Client: What is the target, and where is the site?

Consultant: It is HypA from Pseudomonadota, a nickel metallochaperone involved in hydrogenase maturation. The site spans its N-terminal helix, a strand near the C-terminus and nearby loops.

Client: The target sequence is: MHEVSLIEGIVDLVAAEARKQAFSQVRVIRLRLGALGHAEPEALRFCFDAVTNGTIADGARLEIEMVPGRGWCFGCESTALLDERFAACPHCGKAPLQILAGDELQLAELEVD

The starting nanobody is: QVKLQQSGGGLVQPGGSLRLSCAASESISRRYIWGWYRQAPGNQRELVATISSRGTISYADSVKGRFTISRDNAKNTVYLQMNNLEPGDTAVYYCNLIRLRDGFTFKDYWGQGTQVTVSS

Predicted structure:
Amino acid sequence: MHEVSLIEGIVDLVAAEARKQAFSQVRVIRLRLGALGHAEPEALRFCFDAVTNGTIADGARLEIEMVPGRGWCFGCESTALLDERFAACPHCGKAPLQILAGDELQLAELEVD
Amino acid sequence: QVKLQQSGGGLVQPGGSLRLSCAASESISRRYIWGWYRQAPGNQRELVATISSRGTISYADSVKGRFTISRDNAKNTVYLQMNNLEPGDTAVYYCNLIRLRDGFTFKDYWGQGTQVTVSS
């Protein structure tokens, strides 16, 4: 499950930040999760406690903000909302669209003690 | 901007083997996840295999024991060795890379797709 590997990557980023900012405990981890990505929020929540146990992020609350998918349709010369990365344009049916938003996972904020 | 170039694929008989390759256009940071996905006509794209920068590997149940994911970090390339192919493996195969882009942001990159056809 690649969500485990993503959380491991996030923990590594948090640990590096803890060394720079000299904090030792994290209360909240806020993620911005693109809707066109392949990480599922329920899967992230499912494995979060297990992967963070015994790490700098042990006991932290996971908060996830979903970011909508947006693409540019070259046929319509306009922006379209996308539910899937490879979806055809909902207006004209042409593909592919140029992805403008919703394809990233961001560690957006930490609340620390 | 990372670009992923896929190669391999083609037509093969049941029981045959193919090796898919996917090369990134630039060096990858130490935090990444490679993946292979596939999509048959009329179906949703499904995860086949992943390998992370830590070496964690996973497979879909339908391919365990038949497919092997591997990587060559010096060539920025991921591979999928596909053995004992079945007609149900017929699909377009896509490589995927999730990598750290800007300090705190992971981004997905996708290859163009490669057709694999297993004819009976």

How are designs judged?

Consultant: All structures and binding changes are computed by modelling each variant's interface, not measured. Each design is compared with the best so far, the reference. Mutations are in the nanobody, numbered sequentially rather than by an antibody scheme.

Client: What do Arg31Ile and Arg54Tyr do together?

Consultant: They are predicted to strengthen binding, and both enter the reference. In CDR1, Arg31 lay against target Asp12; isoleucine also reaches Gly9 and Leu13. In CDR2, Tyr54 trades salt bridges with target Glu8 and Asp12 for packing along the helix and a hydrogen bond to Asp12. Neither mutation can be credited alone.

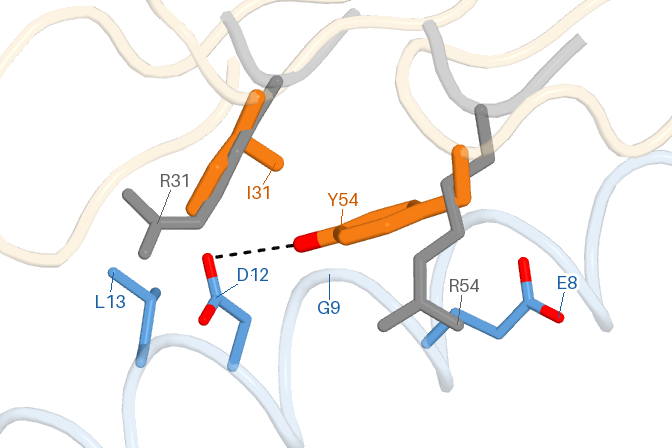
Arg31Ile and Arg54Tyr beside target Glu8, Gly9, Asp12 and Leu13, with old side chains gray, new ones orange and target residues blue. The close-ups each come from a single predicted structure, whose polar contacts are dashed; the text follows the consensus of the predictions, so the two can differ.

Client: And Ser58Phe, in CDR2?

Consultant: It is predicted to boost binding and is kept. Serine hydrogen-bonded to the backbone of target Met1, whereas phenylalanine packs against that residue. Nonpolar contact with the methionine seems worth more.

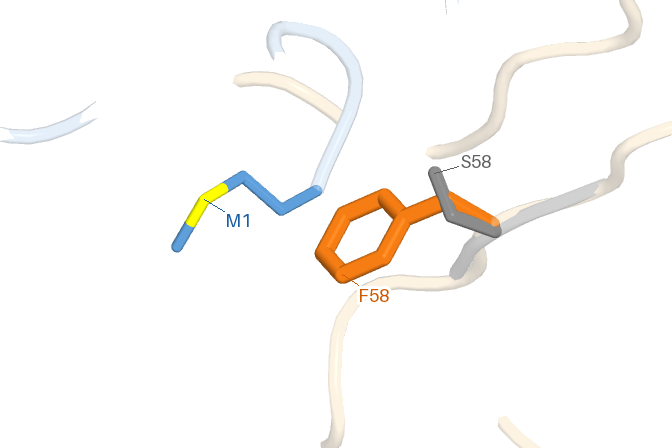
Ser58Phe beside target Met1.

Client: What about Ile33Val, in CDR1?

Consultant: It is predicted to destabilize the complex greatly. Ile33 rests on target Ser5 and Leu6. Valine is just one carbon smaller, yet yields no reliable binding pose, so a need for snug filling is only an inference.

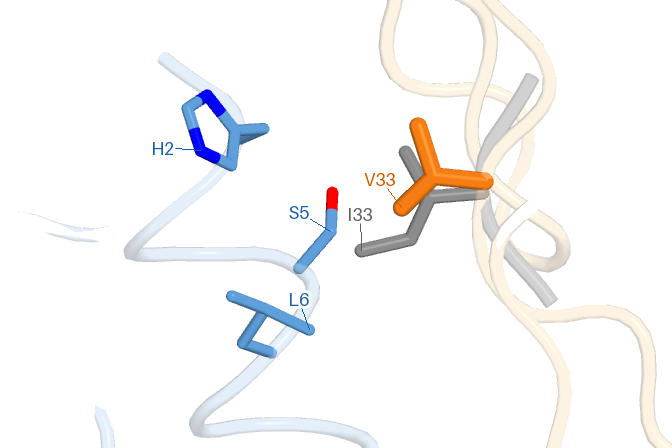
Ile33Val near target His2, Ser5 and Leu6.

Client: How does Phe104Leu fare, in CDR3?

Consultant: This design is expected to be a weaker binder. Both residues pack against target Leu107 and pair with its backbone, so the contacts leave the drop unexplained. Perhaps the ring covers more surface.

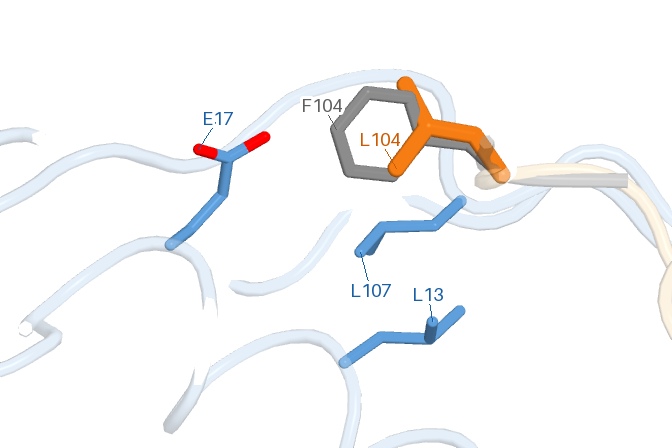
Phe104Leu with target Leu13, Glu17 and Leu107.

Client: And Thr56Lys, in CDR2?

Consultant: The predicted effect is negative. Threonine's hydrogen bond to target Glu8 becomes a salt bridge, and lysine also touches Val4. Immobilizing a long, flexible side chain may cost more than the charge pair returns.

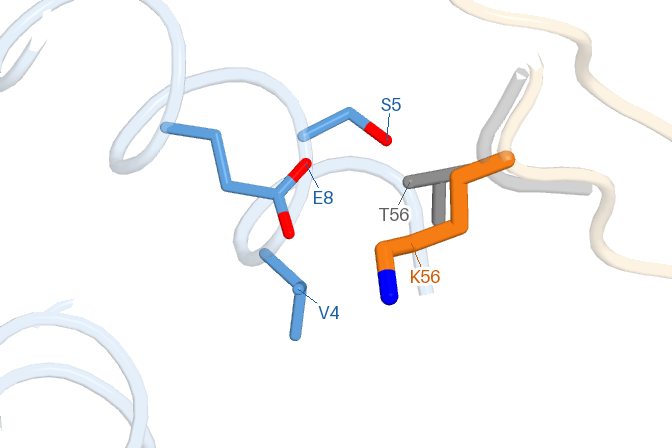
Thr56Lys near target Val4, Ser5 and Glu8.

Client: What happens with Phe106Ile, in CDR3?

Consultant: It is predicted to diminish binding sharply. Phenylalanine spans target Gly9 and Leu13 on the helix and Leu105 on the strand. Isoleucine keeps only Leu105, backbone pairing included, and binder Ile98 loses target Leu6. The ring probably fills the space beside the glycine.

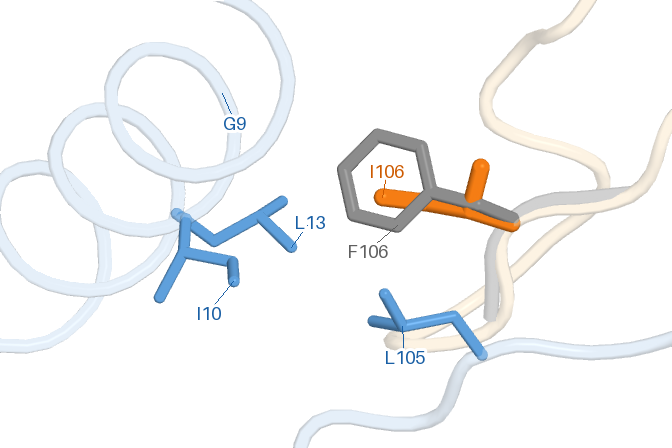
Phe106Ile among target Gly9, Ile10, Leu13 and Leu105.

Client: What of Ser52Thr, in CDR2?

Consultant: Expect a much weaker binder. Serine only grazes target Ser5 and Glu8, and the threonine design cannot be placed with confidence. There may be no room for the added methyl.

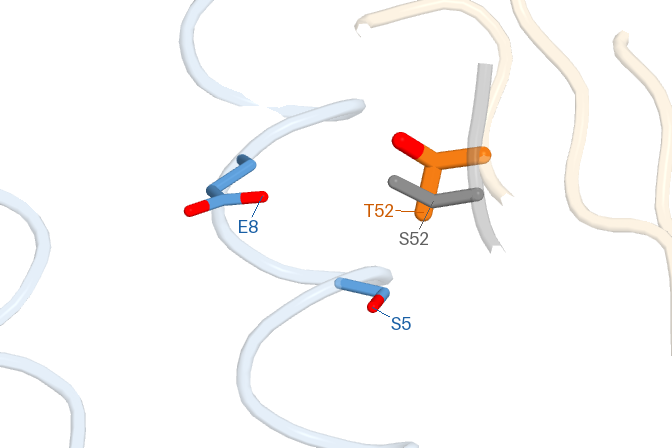
Ser52Thr near target Ser5 and Glu8.

Client: And Ser52Asn?

Consultant: It is predicted to weaken binding, though less severely. Asparagine packs against target Ser5 and hydrogen-bonds to Glu8. Since these firmer contacts bring no benefit, the position seems to prefer a very small residue.

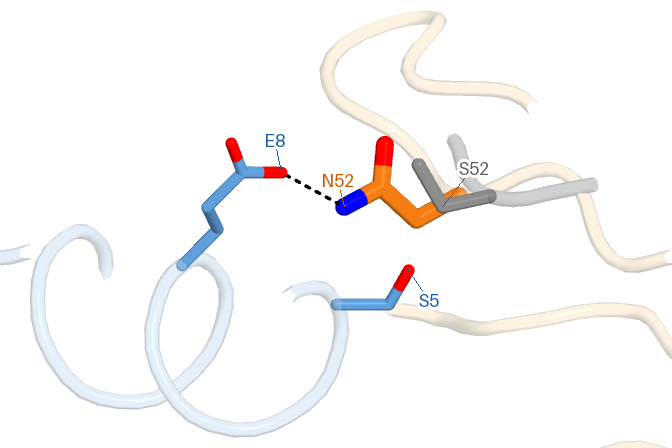
Ser52Asn near target Ser5 and Glu8.

Client: What does Ile31Pro do?

Consultant: It is predicted to stabilize the complex, and joins the reference. Isoleucine was touching target Asp12 and Leu13; proline sits on Gly9 and Asp12. Binder Arg30 loses a salt bridge to Asp12, and binder Trp110 loses target Arg85, so the gain may come from a stiffer CDR1 or a closer fit.

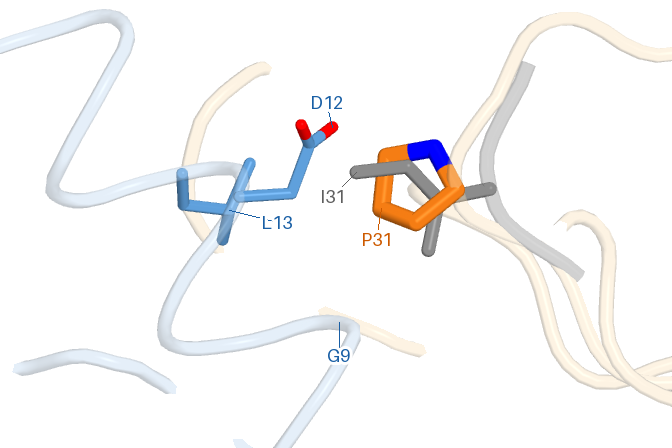
Ile31Pro against target Gly9, Asp12 and Leu13.

Client: How about Phe58Gln?

Consultant: The predicted effect is negative. Glutamine still touches target Met1 and adds hydrogen bonds to the backbone of Met1 and His2, but binder Leu47 loses His2. Even with a new salt bridge from binder Asp108 to target Arg85, polar bonds apparently cannot replace the ring.

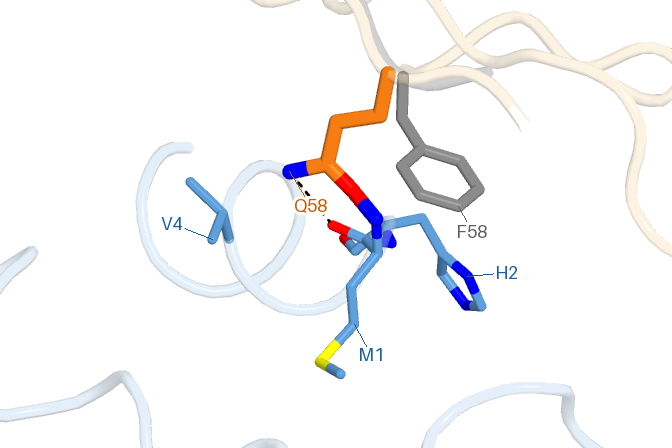
Phe58Gln near target Met1, His2 and Val4.

Client: And Arg101Gly, in CDR3?

Consultant: Binding is predicted to weaken. The salt bridge to target Glu104 disappears, as does the one from binder Lys107 to target Asp103. This acidic stretch likely favors positive partners, and glycine may also loosen the loop.

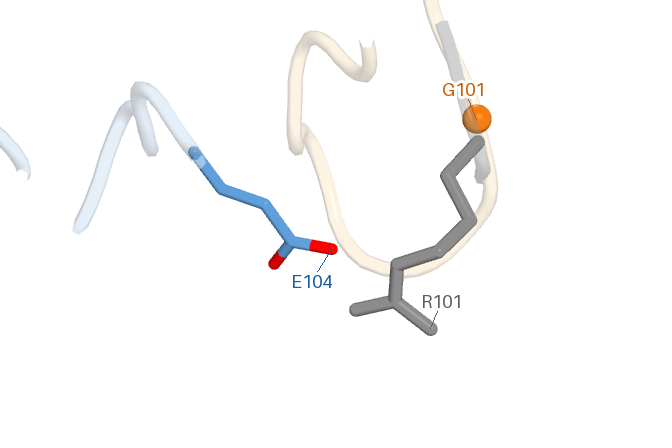
Arg101Gly beside target Glu104.

Client: What about its neighbor, with Leu100Lys?

Consultant: That is predicted to diminish binding. Lysine lies against target Leu13 just as leucine did, but a charged residue probably suits this greasy patch less well.

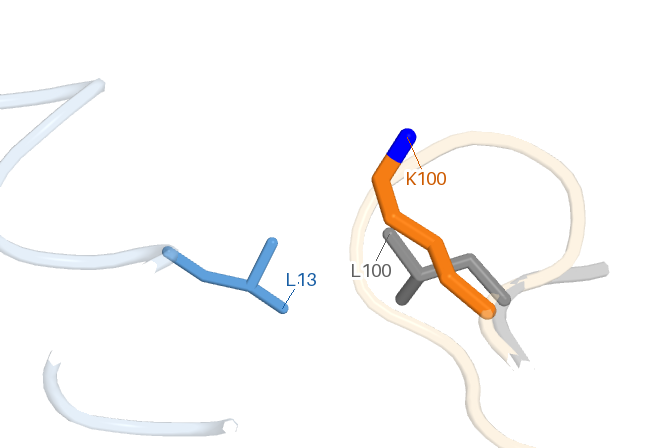
Leu100Lys beside target Leu13.

Client: What comes of pairing Tyr54Leu with Phe58Trp?

Consultant: Predicted binding is essentially unchanged, so the reference stays. Leu54 touches target Glu8 in place of tyrosine's packing and hydrogen bond with Asp12, while binder Arg30 regains its salt bridge to Asp12. Tryptophan covers target Met1, as phenylalanine did. The mutations could each be neutral or could cancel out.

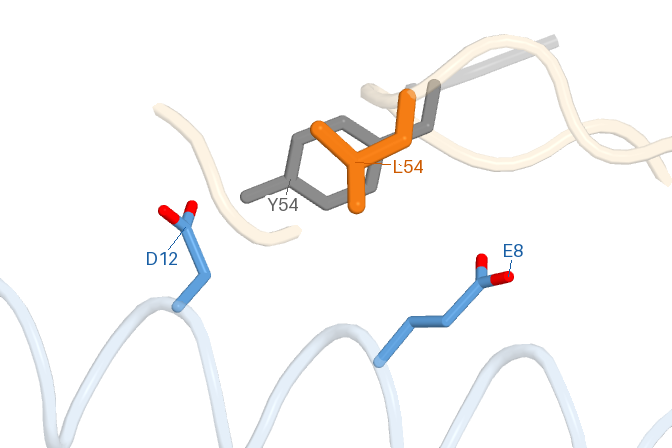
Tyr54Leu near target Glu8 and Asp12.

Client: And Pro31Ser?

Consultant: It is predicted to destabilize the complex markedly. Packing against target Gly9 and Asp12 gives way to a hydrogen bond with Asp12. With isoleucine and proline both faring better, nonpolar cover of the helix seems to matter here.

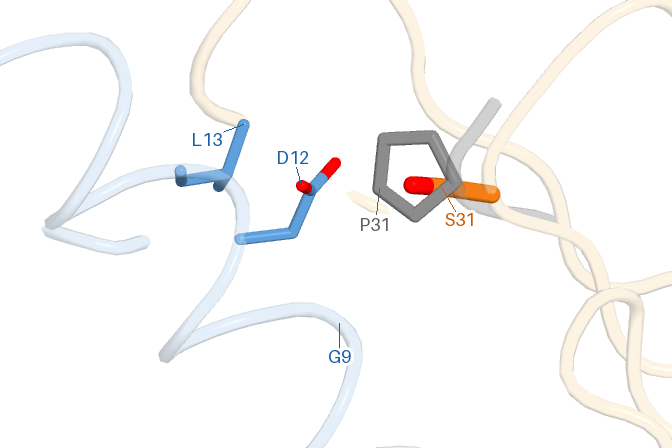
Pro31Ser near target Gly9, Asp12 and Leu13.

Client: How does Ile33Ala do?

Consultant: The predicted effect is strongly negative. Alanine gives up the packing on target Ser5 and Leu6, merely brushing His2 and Ser5. Binder Leu47 and Phe104 also lose target His2 and Glu17, respectively. As with valine, isoleucine's full bulk appears necessary.

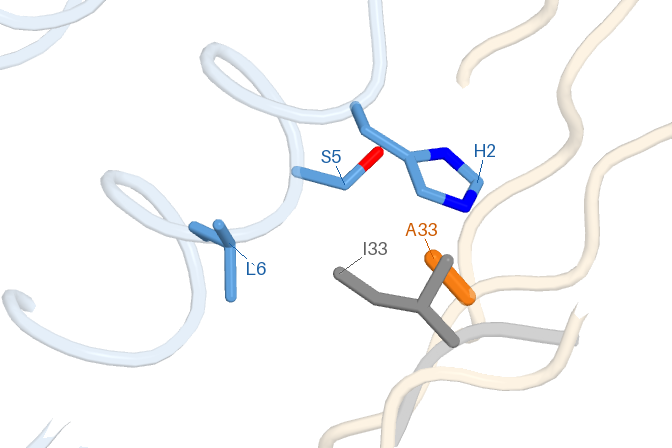
Ile33Ala near target His2, Ser5 and Leu6.

Client: And Asn96Leu, in CDR3?

Consultant: Predicted binding holds about steady, and the mutation is not kept. Asparagine hardly reached target His38; leucine packs against it, as binder Ile98 now does. Extra contact there seems to add little.

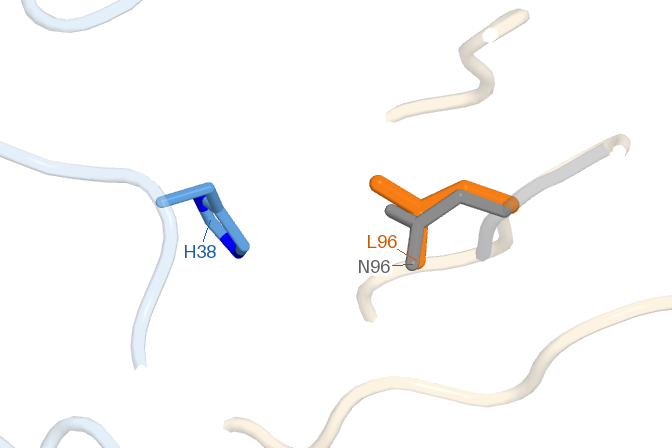
Asn96Leu beside target His38.

Client: What does Tyr54Arg do?

Consultant: It is predicted to boost binding and becomes the reference. The restored arginine replaces tyrosine's hydrogen bond to target Asp12 with a salt bridge, packs against Glu8 and hydrogen-bonds to its backbone. Binder Ile98 also gains target His38. Positive charge plausibly suits this acidic face, hinting that the original pair's gain came from position 31, though the surrounding residues have since changed.

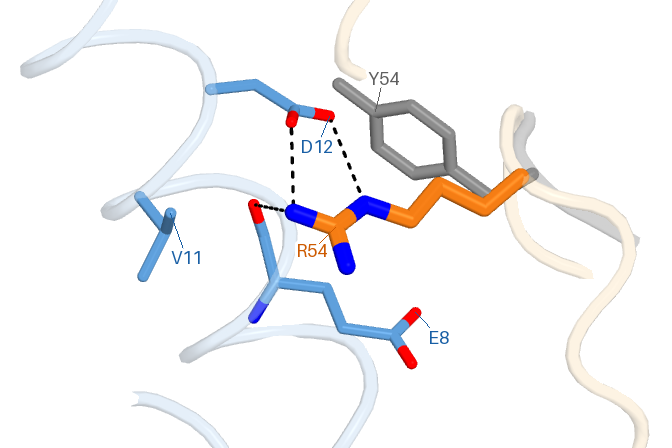
Tyr54Arg with target Glu8, Val11 and Asp12.

Client: Which design is best overall?

Consultant: That last one, with this sequence: QVKLQQSGGGLVQPGGSLRLSCAASESISRPYIWGWYRQAPGNQRELVATISSRGTIFYADSVKGRFTISRDNAKNTVYLQMNNLEPGDTAVYYCNLIRLRDGFTFKDYWGQGTQVTVSS

It differs from the start only by Arg31Pro and Ser58Phe, yet is expected to be a much stronger binder, with a confidently modelled interface.

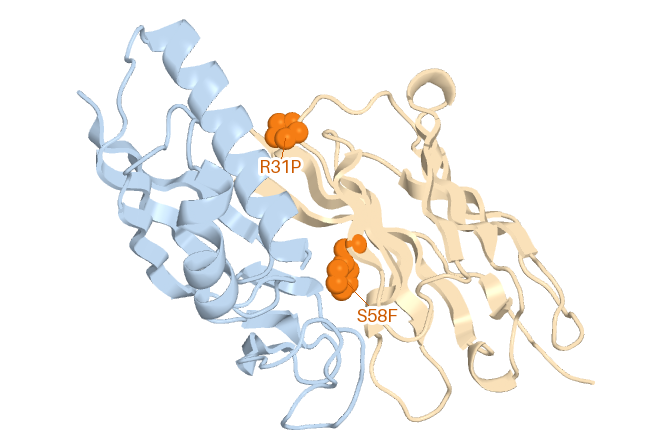
The final complex, with the target pale blue, the binder pale orange and side chains that differ from the start as orange spheres.

Client: So what does this target want from a binder?

Consultant: The predictions favor nonpolar cover of the target's N-terminus and helix: an aromatic ring at binder position 58 on Met1, Ile33 on Ser5 and Leu6, Pro31 on Gly9 and Asp12, and Leu100 on Leu13. Binder Phe104 and Phe106 bridge helix and strand, pairing with the backbone of target Leu107 and Leu105. Charge helps in particular places, with binder Arg54 at target Asp12 and binder Arg101 at target Glu104. The predictions argue against shrinking the binder's Ile33, replacing its CDR3 phenylalanines with aliphatic residues, enlarging Ser52, putting lysine at 56 or 100, or trading packing at 31 or 58 for hydrogen bonds.